# A nanobody against a polymorphic toxin type 50 domain

A tyrosine on a strand, with a helix and several loops nearby, marks this site on a polymorphic toxin type 50 domain-containing protein from Bacillota. The binder is a nanobody of 124 residues. All structures and changes in binding described here come from computation, and none has been measured.

Target sequence: MLTGDADKLLDEFAATGTKVSEYKERVDFGQCIGKFYNIKTGLYEETTMGMITYGKNGAHIIPSNPNVY

Starting nanobody: DVQLVESGGGLVQPGGSLRLSCAYSGSTYRLRIVDWYRQAPGKERELVAGIMLGGPGKADSTNYADSVKGRFTISRDSAKNTVYLQMNSLKPEDTAVYYCNAKAFTSSGRTDYWGQGTQVTVSS

Predicted starting complex, target first:
Amino acid sequence: MLTGDADKLLDEFAATGTKVSEYKERVDFGQCIGKFYNIKTGLYEETTMGMITYGKNGAHIIPSNPNVY
Amino acid sequence: DVQLVESGGGLVQPGGSLRLSCAYSGSTYRLRIVDWYRQAPGKERELVAGIMLGGPGKADSTNYADSVKGRFTISRDSAKNTVYLQMNSLKPEDTAVYYCNAKAFTSSGRTDYWGQGTQVTVSS
């Protein structure tokens, strides 16, 4: 689902989003980063939005529905 | 590699104030979270306050332990690479060694860096 080099995306976009919680932020990467499953359409759809989670095993980018906060 | 230097600890009477500083340096571009912990004698180290660092033009996000909400404020001066803990209305139970912790992230891991600690003593 994520496309591209995660470390390059993190180096450029980490900490640029809206903080959702202590260890999560929502980021518009301004470029397609992969696809999310849209349950309303039943399709995998391209997105520029992602959630970055910060945990013991690193920072992870999850491509996210651009119309949900 | 990242280095952390804490300062600002000391002796203060109940009701007083102190401001702790944590200056970070070195390979800091992947730091995303800076936390203050404290450890009183005979107790486990506990989180006091944390700050999620915002990139250029973006606000930081802060969080606090319930025991310090309304009395402590964590903040950052990004130009100085320094995180502060403003501690007001200090109580004897705030007595502890305070540690700065910085967390750096890659897609595959997290690295924690710790300062040496600074003593805060609240006593009459």

Numbering runs sequentially along each chain, without an antibody scheme. The tyrosine is target Y54, and nanobody R32, M52 and F105 all begin against it. Mutations are always in the nanobody, and each mutant is compared with the reference, the best design so far.

## T106→H + S107→N

What happens when two neighbors in CDR3 grow larger?

Prediction: Affinity is expected to stay about level. Both positions keep their backbone hydrogen bonds, to target A59, D7 and H60, which may explain the tolerance. N107 gains packing on target A6 but loses serine's additional bond to D7. The reference stands.

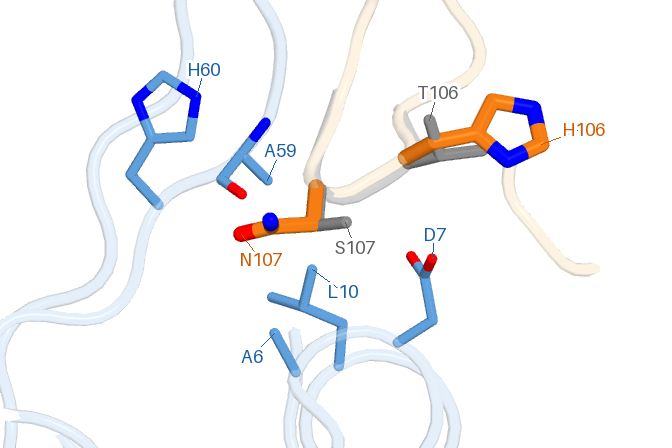
T106→H + S107→N near target D7, A59 and H60, with old side chains gray, new ones orange and target residues blue. Here and below, any dashes link polar atoms that lie close in one sampled model; some don't hold up in repeat predictions, and the text doesn't count them.

## Y29→S + R110→D

How does a smaller CDR1 residue combine with a charge reversal in CDR3?

Prediction: The pair is expected to reduce affinity sharply, and no reliable bound structure emerges. Nanobody Y29 only grazed target D11, while R110 lay against target K56. Losing the arginine seems the likelier cause, but this mutant cannot separate the two.

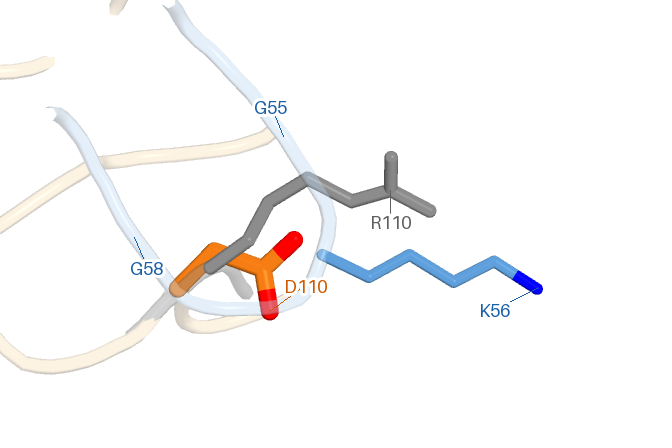
R110→D beside target G55, K56 and G58.

## F105→P + G109→R

Can CDR3 take a proline and an arginine?

Prediction: Expected affinity falls steeply, leaving no dependable model of the complex. Nanobody F105 covered target Y54, G55, G58 and A59, and G109 made a backbone hydrogen bond with target N57. Proline removes the aromatic ring and arginine may crowd the loop, so either could be responsible.

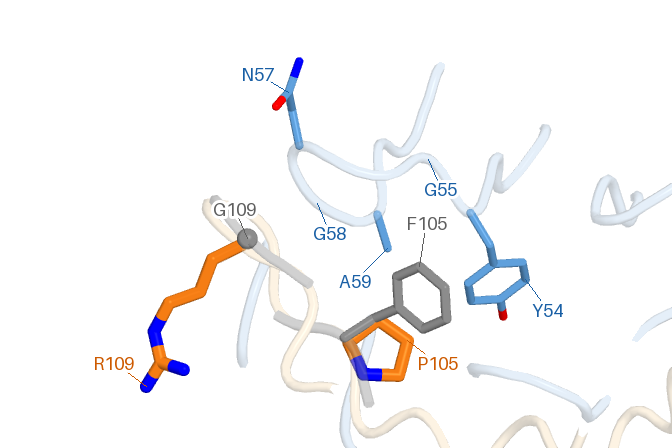
F105→P + G109→R near target Y54, N57 and A59.

## R32→E

What does reversing a charge in CDR1 do?

Prediction: This mutation alone is expected to reduce affinity greatly, and the nanobody can no longer be placed with confidence. R32 packed on target A14 and Y54. Glutamate is shorter and may be repelled by nearby target D11.

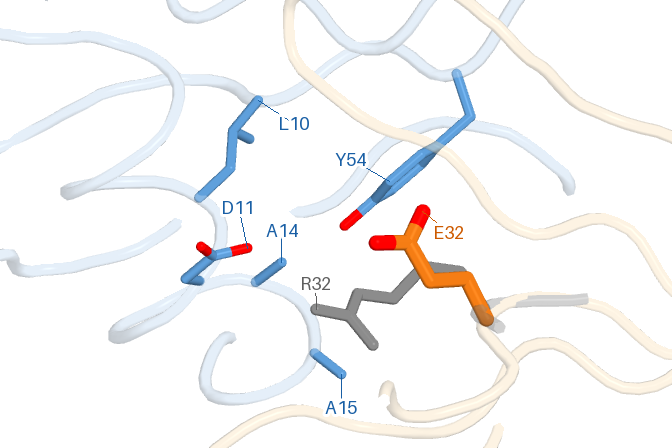
R32→E, laid onto the earlier design's pose, near target D11, A14 and Y54.

## K58→N

Does this CDR2 position need its lysine?

Prediction: Little change in affinity is expected. Asparagine rests on target T16 as lysine did, suggesting that this contact needs no charge. The reference keeps K58.

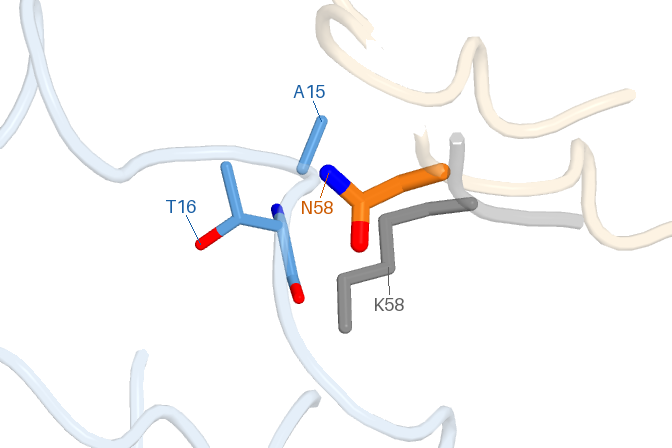
K58→N beside target A15 and T16.

## G109→S

What follows from giving this CDR3 glycine a small side chain?

Prediction: Serine is expected to enhance affinity, and the mutant becomes the reference. The backbone bond to target N57 persists, while nanobody F105 loses target G55 and S107 loses target H60. These contacts do not explain the gain; perhaps serine steadies the loop.

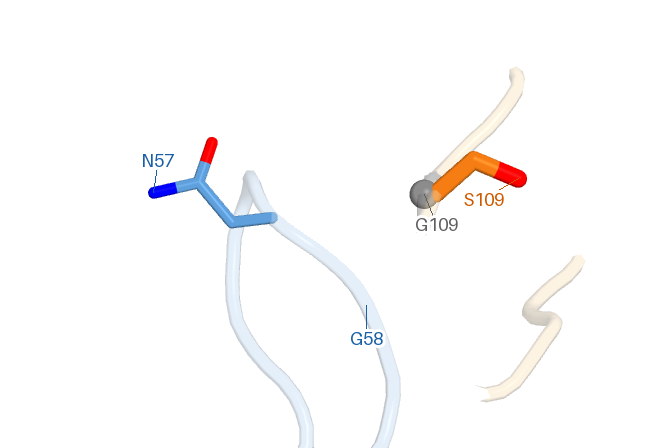
G109→S beside target N57 and G58.

## Y29→S + G54→W

What if CDR1 loses a ring while CDR2 gains one?

Prediction: Together they are expected to enhance affinity, and both are carried forward. Nanobody G54 hardly reached target A15, whereas W54 spreads across target A15, K19 and E25. Nanobody N63 also gains a hydrogen bond to target Y23. S29 makes no lasting contact, so the tryptophan is the more plausible contributor.

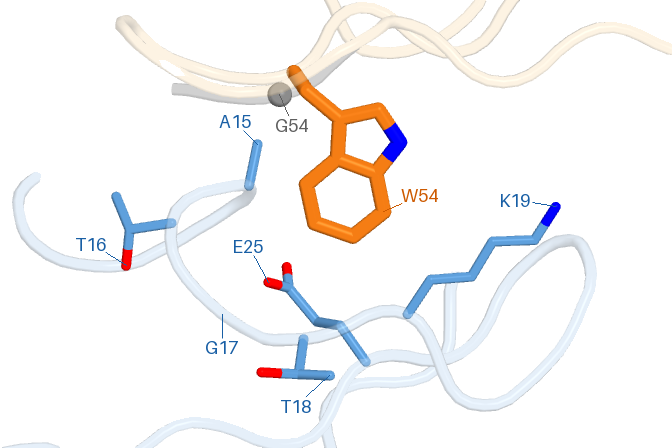
G54→W near target A15, K19 and E25.

## R32→K + M52→F

How do lysine and phenylalanine fare beside the target's tyrosines?

Prediction: An enhancement of affinity is expected, making this the new reference. K32 keeps the positive charge and adds target A14 to its packing on A15 and Y54. F52 retains methionine's contacts with target Y23 and Y54 and adds A15. A ring may suit this aromatic patch, though neither mutation is tested alone.

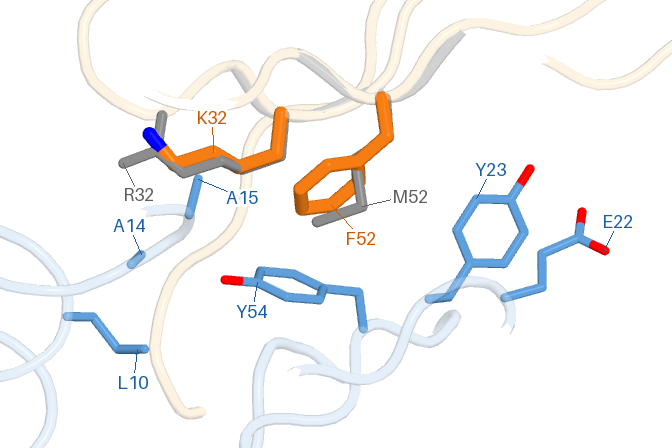
R32→K + M52→F near target A14, A15, Y23 and Y54.

## K58→Y + R110→E

Can the nanobody exchange two basic residues for a ring and an acid?

Prediction: A large reduction in affinity is expected. Y58 leaves target T16 for G17 and T18, hydrogen bonding to the latter. E110 packs on target K56 but forms no salt bridge, despite the opposite charge. Elsewhere, nanobody F52, N63 and F105 lose contacts, and new polar bonds evidently fail to compensate.

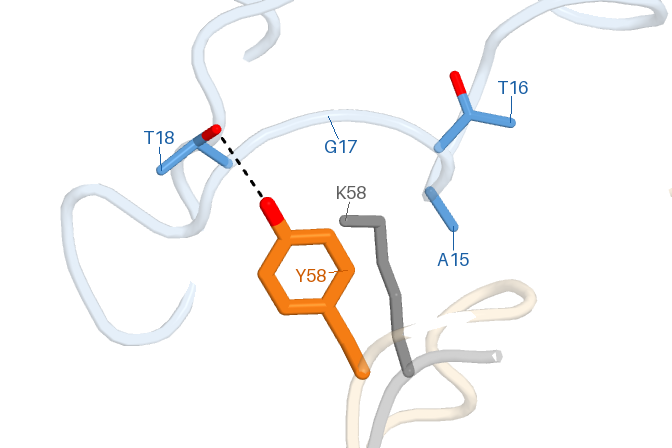
K58→Y near target T16, G17 and T18.

## W54→A

What happens when the CDR2 tryptophan is cut back to a methyl group?

Prediction: Alanine is expected to reduce affinity. Nanobody W54 covered target A15, G17, K19 and E25, while A54 only brushes A15. Hydrogen bonds from nanobody K58 to target G17 and from N63 to target Y23 also vanish. The tryptophan appears both to bury surface and to position its neighbors.

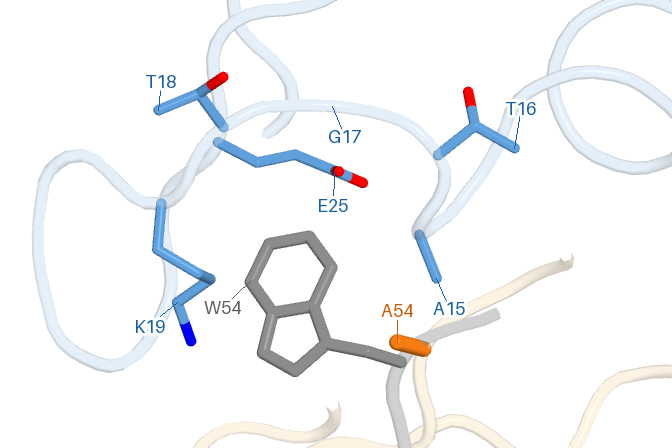
W54→A near target A15, G17, K19 and E25.

## F52→L + S109→F

What if phenylalanine moves from CDR2 to CDR3?

Prediction: This combination is expected to reduce affinity severely. L52 gives up target A15 and Y23 and scarcely reaches Y54. F109 loses the backbone bond to target N57 with almost no packing in return. Either loss could matter.

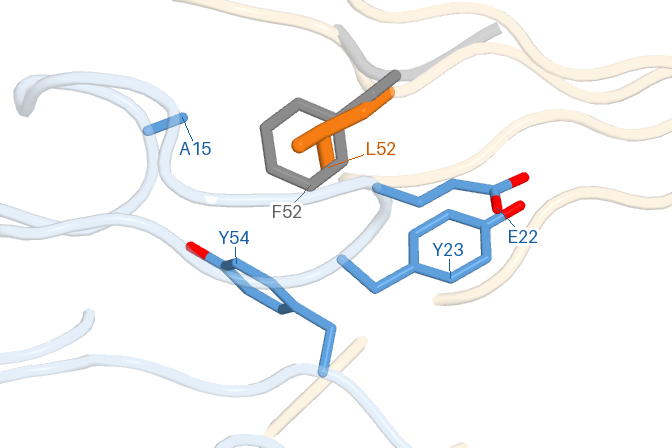
F52→L near target A15, Y23 and Y54.

## W54→A + K58→R

How does alanine at 54 behave with an arginine nearby?

Prediction: Expected affinity drops far below the reference. The tryptophan's packing disappears again, and R58 bonds to the backbone of target T16 instead of G17. The drop exceeds that for W54→A alone, suggesting that arginine adds a cost in this setting.

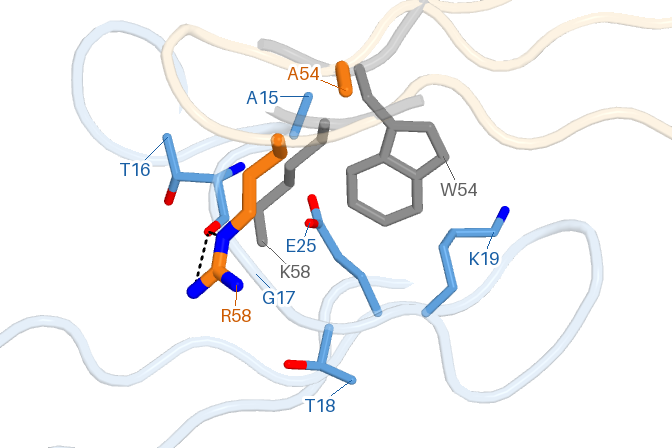
W54→A + K58→R near target T16, G17, K19 and E25.

## R110→Y

Would an aromatic side chain suit the spot beside target K56?

Prediction: Tyrosine is expected to reduce affinity. It packs on target G55 as well as K56, but nanobody S109 loses its backbone bond to target N57. The extra packing may come at the price of the loop's alignment.

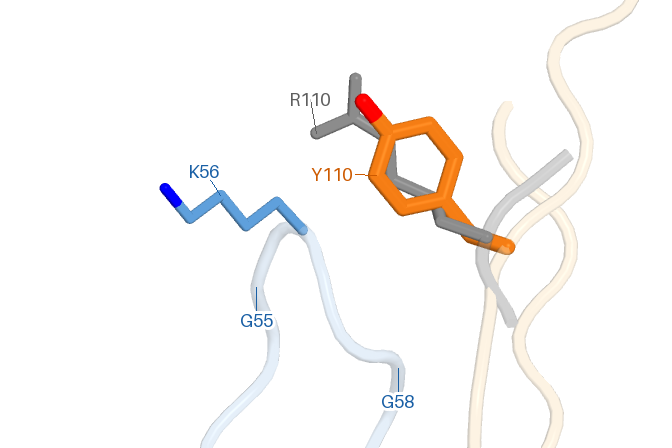
R110→Y beside target G55 and K56.

## V34→M

Does a longer hydrophobic residue matter at this CDR1 position?

Prediction: Affinity is expected to be essentially unchanged. Neither side chain holds a contact with the target, and the reference keeps valine.

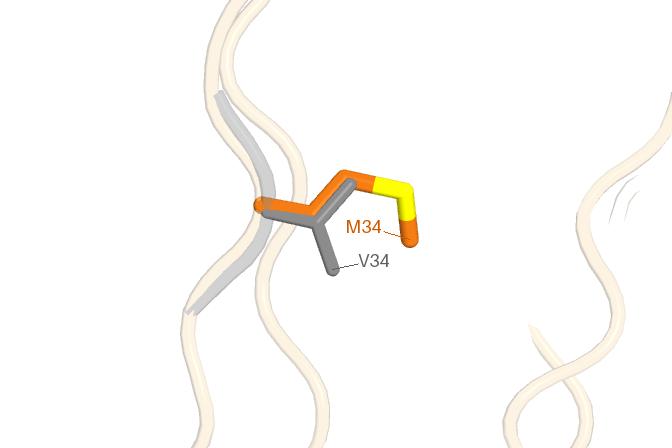
V34→M, with no target residue close enough to be drawn.

## F52→W + W54→F

Can the two CDR2 rings trade places?

Prediction: The swap is expected to reduce affinity greatly. W52 keeps target Y23 and Y54 and reaches K24 and the E22 backbone, but leaves A15. F54 holds only target A15, giving up G17, K19 and E25. Each spot seems to suit a particular ring size.

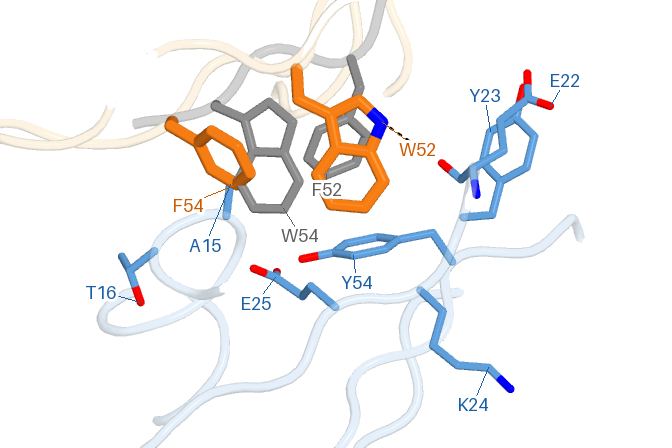
F52→W + W54→F near target A15, Y23, E25 and Y54.

## K32→Y + G55→N

What do larger groups do around target A15?

Prediction: A steep loss of affinity is expected. Y32 touches the same target residues as lysine, and N55 keeps the backbone bond to target A15, so the contacts explain little. The missing positive charge or strain from replacing glycine could be the cause.

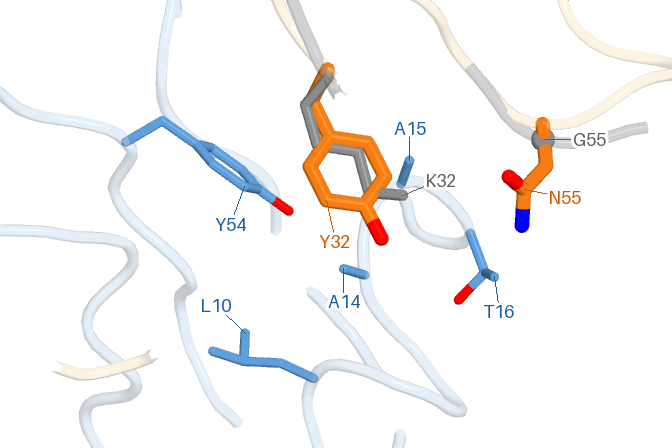
K32→Y + G55→N near target A14, A15 and Y54.

## F52→S + G55→V

How does CDR2 respond when one residue shrinks and another grows?

Prediction: These mutations are expected to reduce affinity heavily. S52 abandons target A15, Y23 and Y54, only skimming E22. V55 keeps the backbone bond to target A15 and adds packing on T16. The lost ring is a plausible cause, though valine may also strain the loop.

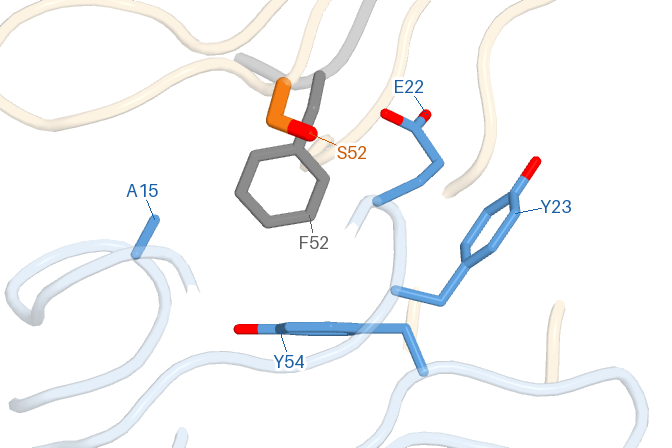
F52→S near target A15, E22, Y23 and Y54.

## What this target wants from a binder

The best design carries Y29→S + R32→K + M52→F + G54→W + G109→S. It is expected to enhance affinity greatly over the start, and its modelled interface is confident.

Final nanobody: DVQLVESGGGLVQPGGSLRLSCAYSGSTSRLKIVDWYRQAPGKERELVAGIFLWGPGKADSTNYADSVKGRFTISRDSAKNTVYLQMNSLKPEDTAVYYCNAKAFTSSSRTDYWGQGTQVTVSS

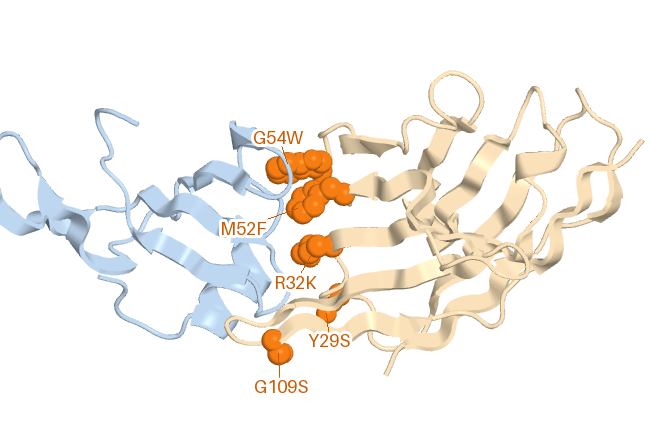
The final complex, with the target pale blue, the nanobody pale orange and side chains that differ from the start as orange spheres.

The predictions favor aromatic cover from the nanobody: F52 against target A15, Y23 and Y54, W54 across target A15, G17, K19 and E25, and F105 over target Y54 and the adjoining loop. Of these, only W54 is tested by a single mutation.

They also favor a long, positive side chain at nanobody 32, arginine at 110, glycine at 55 and a small serine at 109. Backbone hydrogen bonds from nanobody G55, T106, S107 and S109 hold target A15, A59, D7 and N57 respectively, and nanobody R30 keeps its salt bridge with target D11.

The changes to avoid, by these predictions, are an acid at nanobody 32, alanine at 54 and tyrosine at 110. Acids at 110, bulk at 55 or 109, and leucine, serine or tryptophan at 52 also look unfavorable, although each appears only alongside another mutation.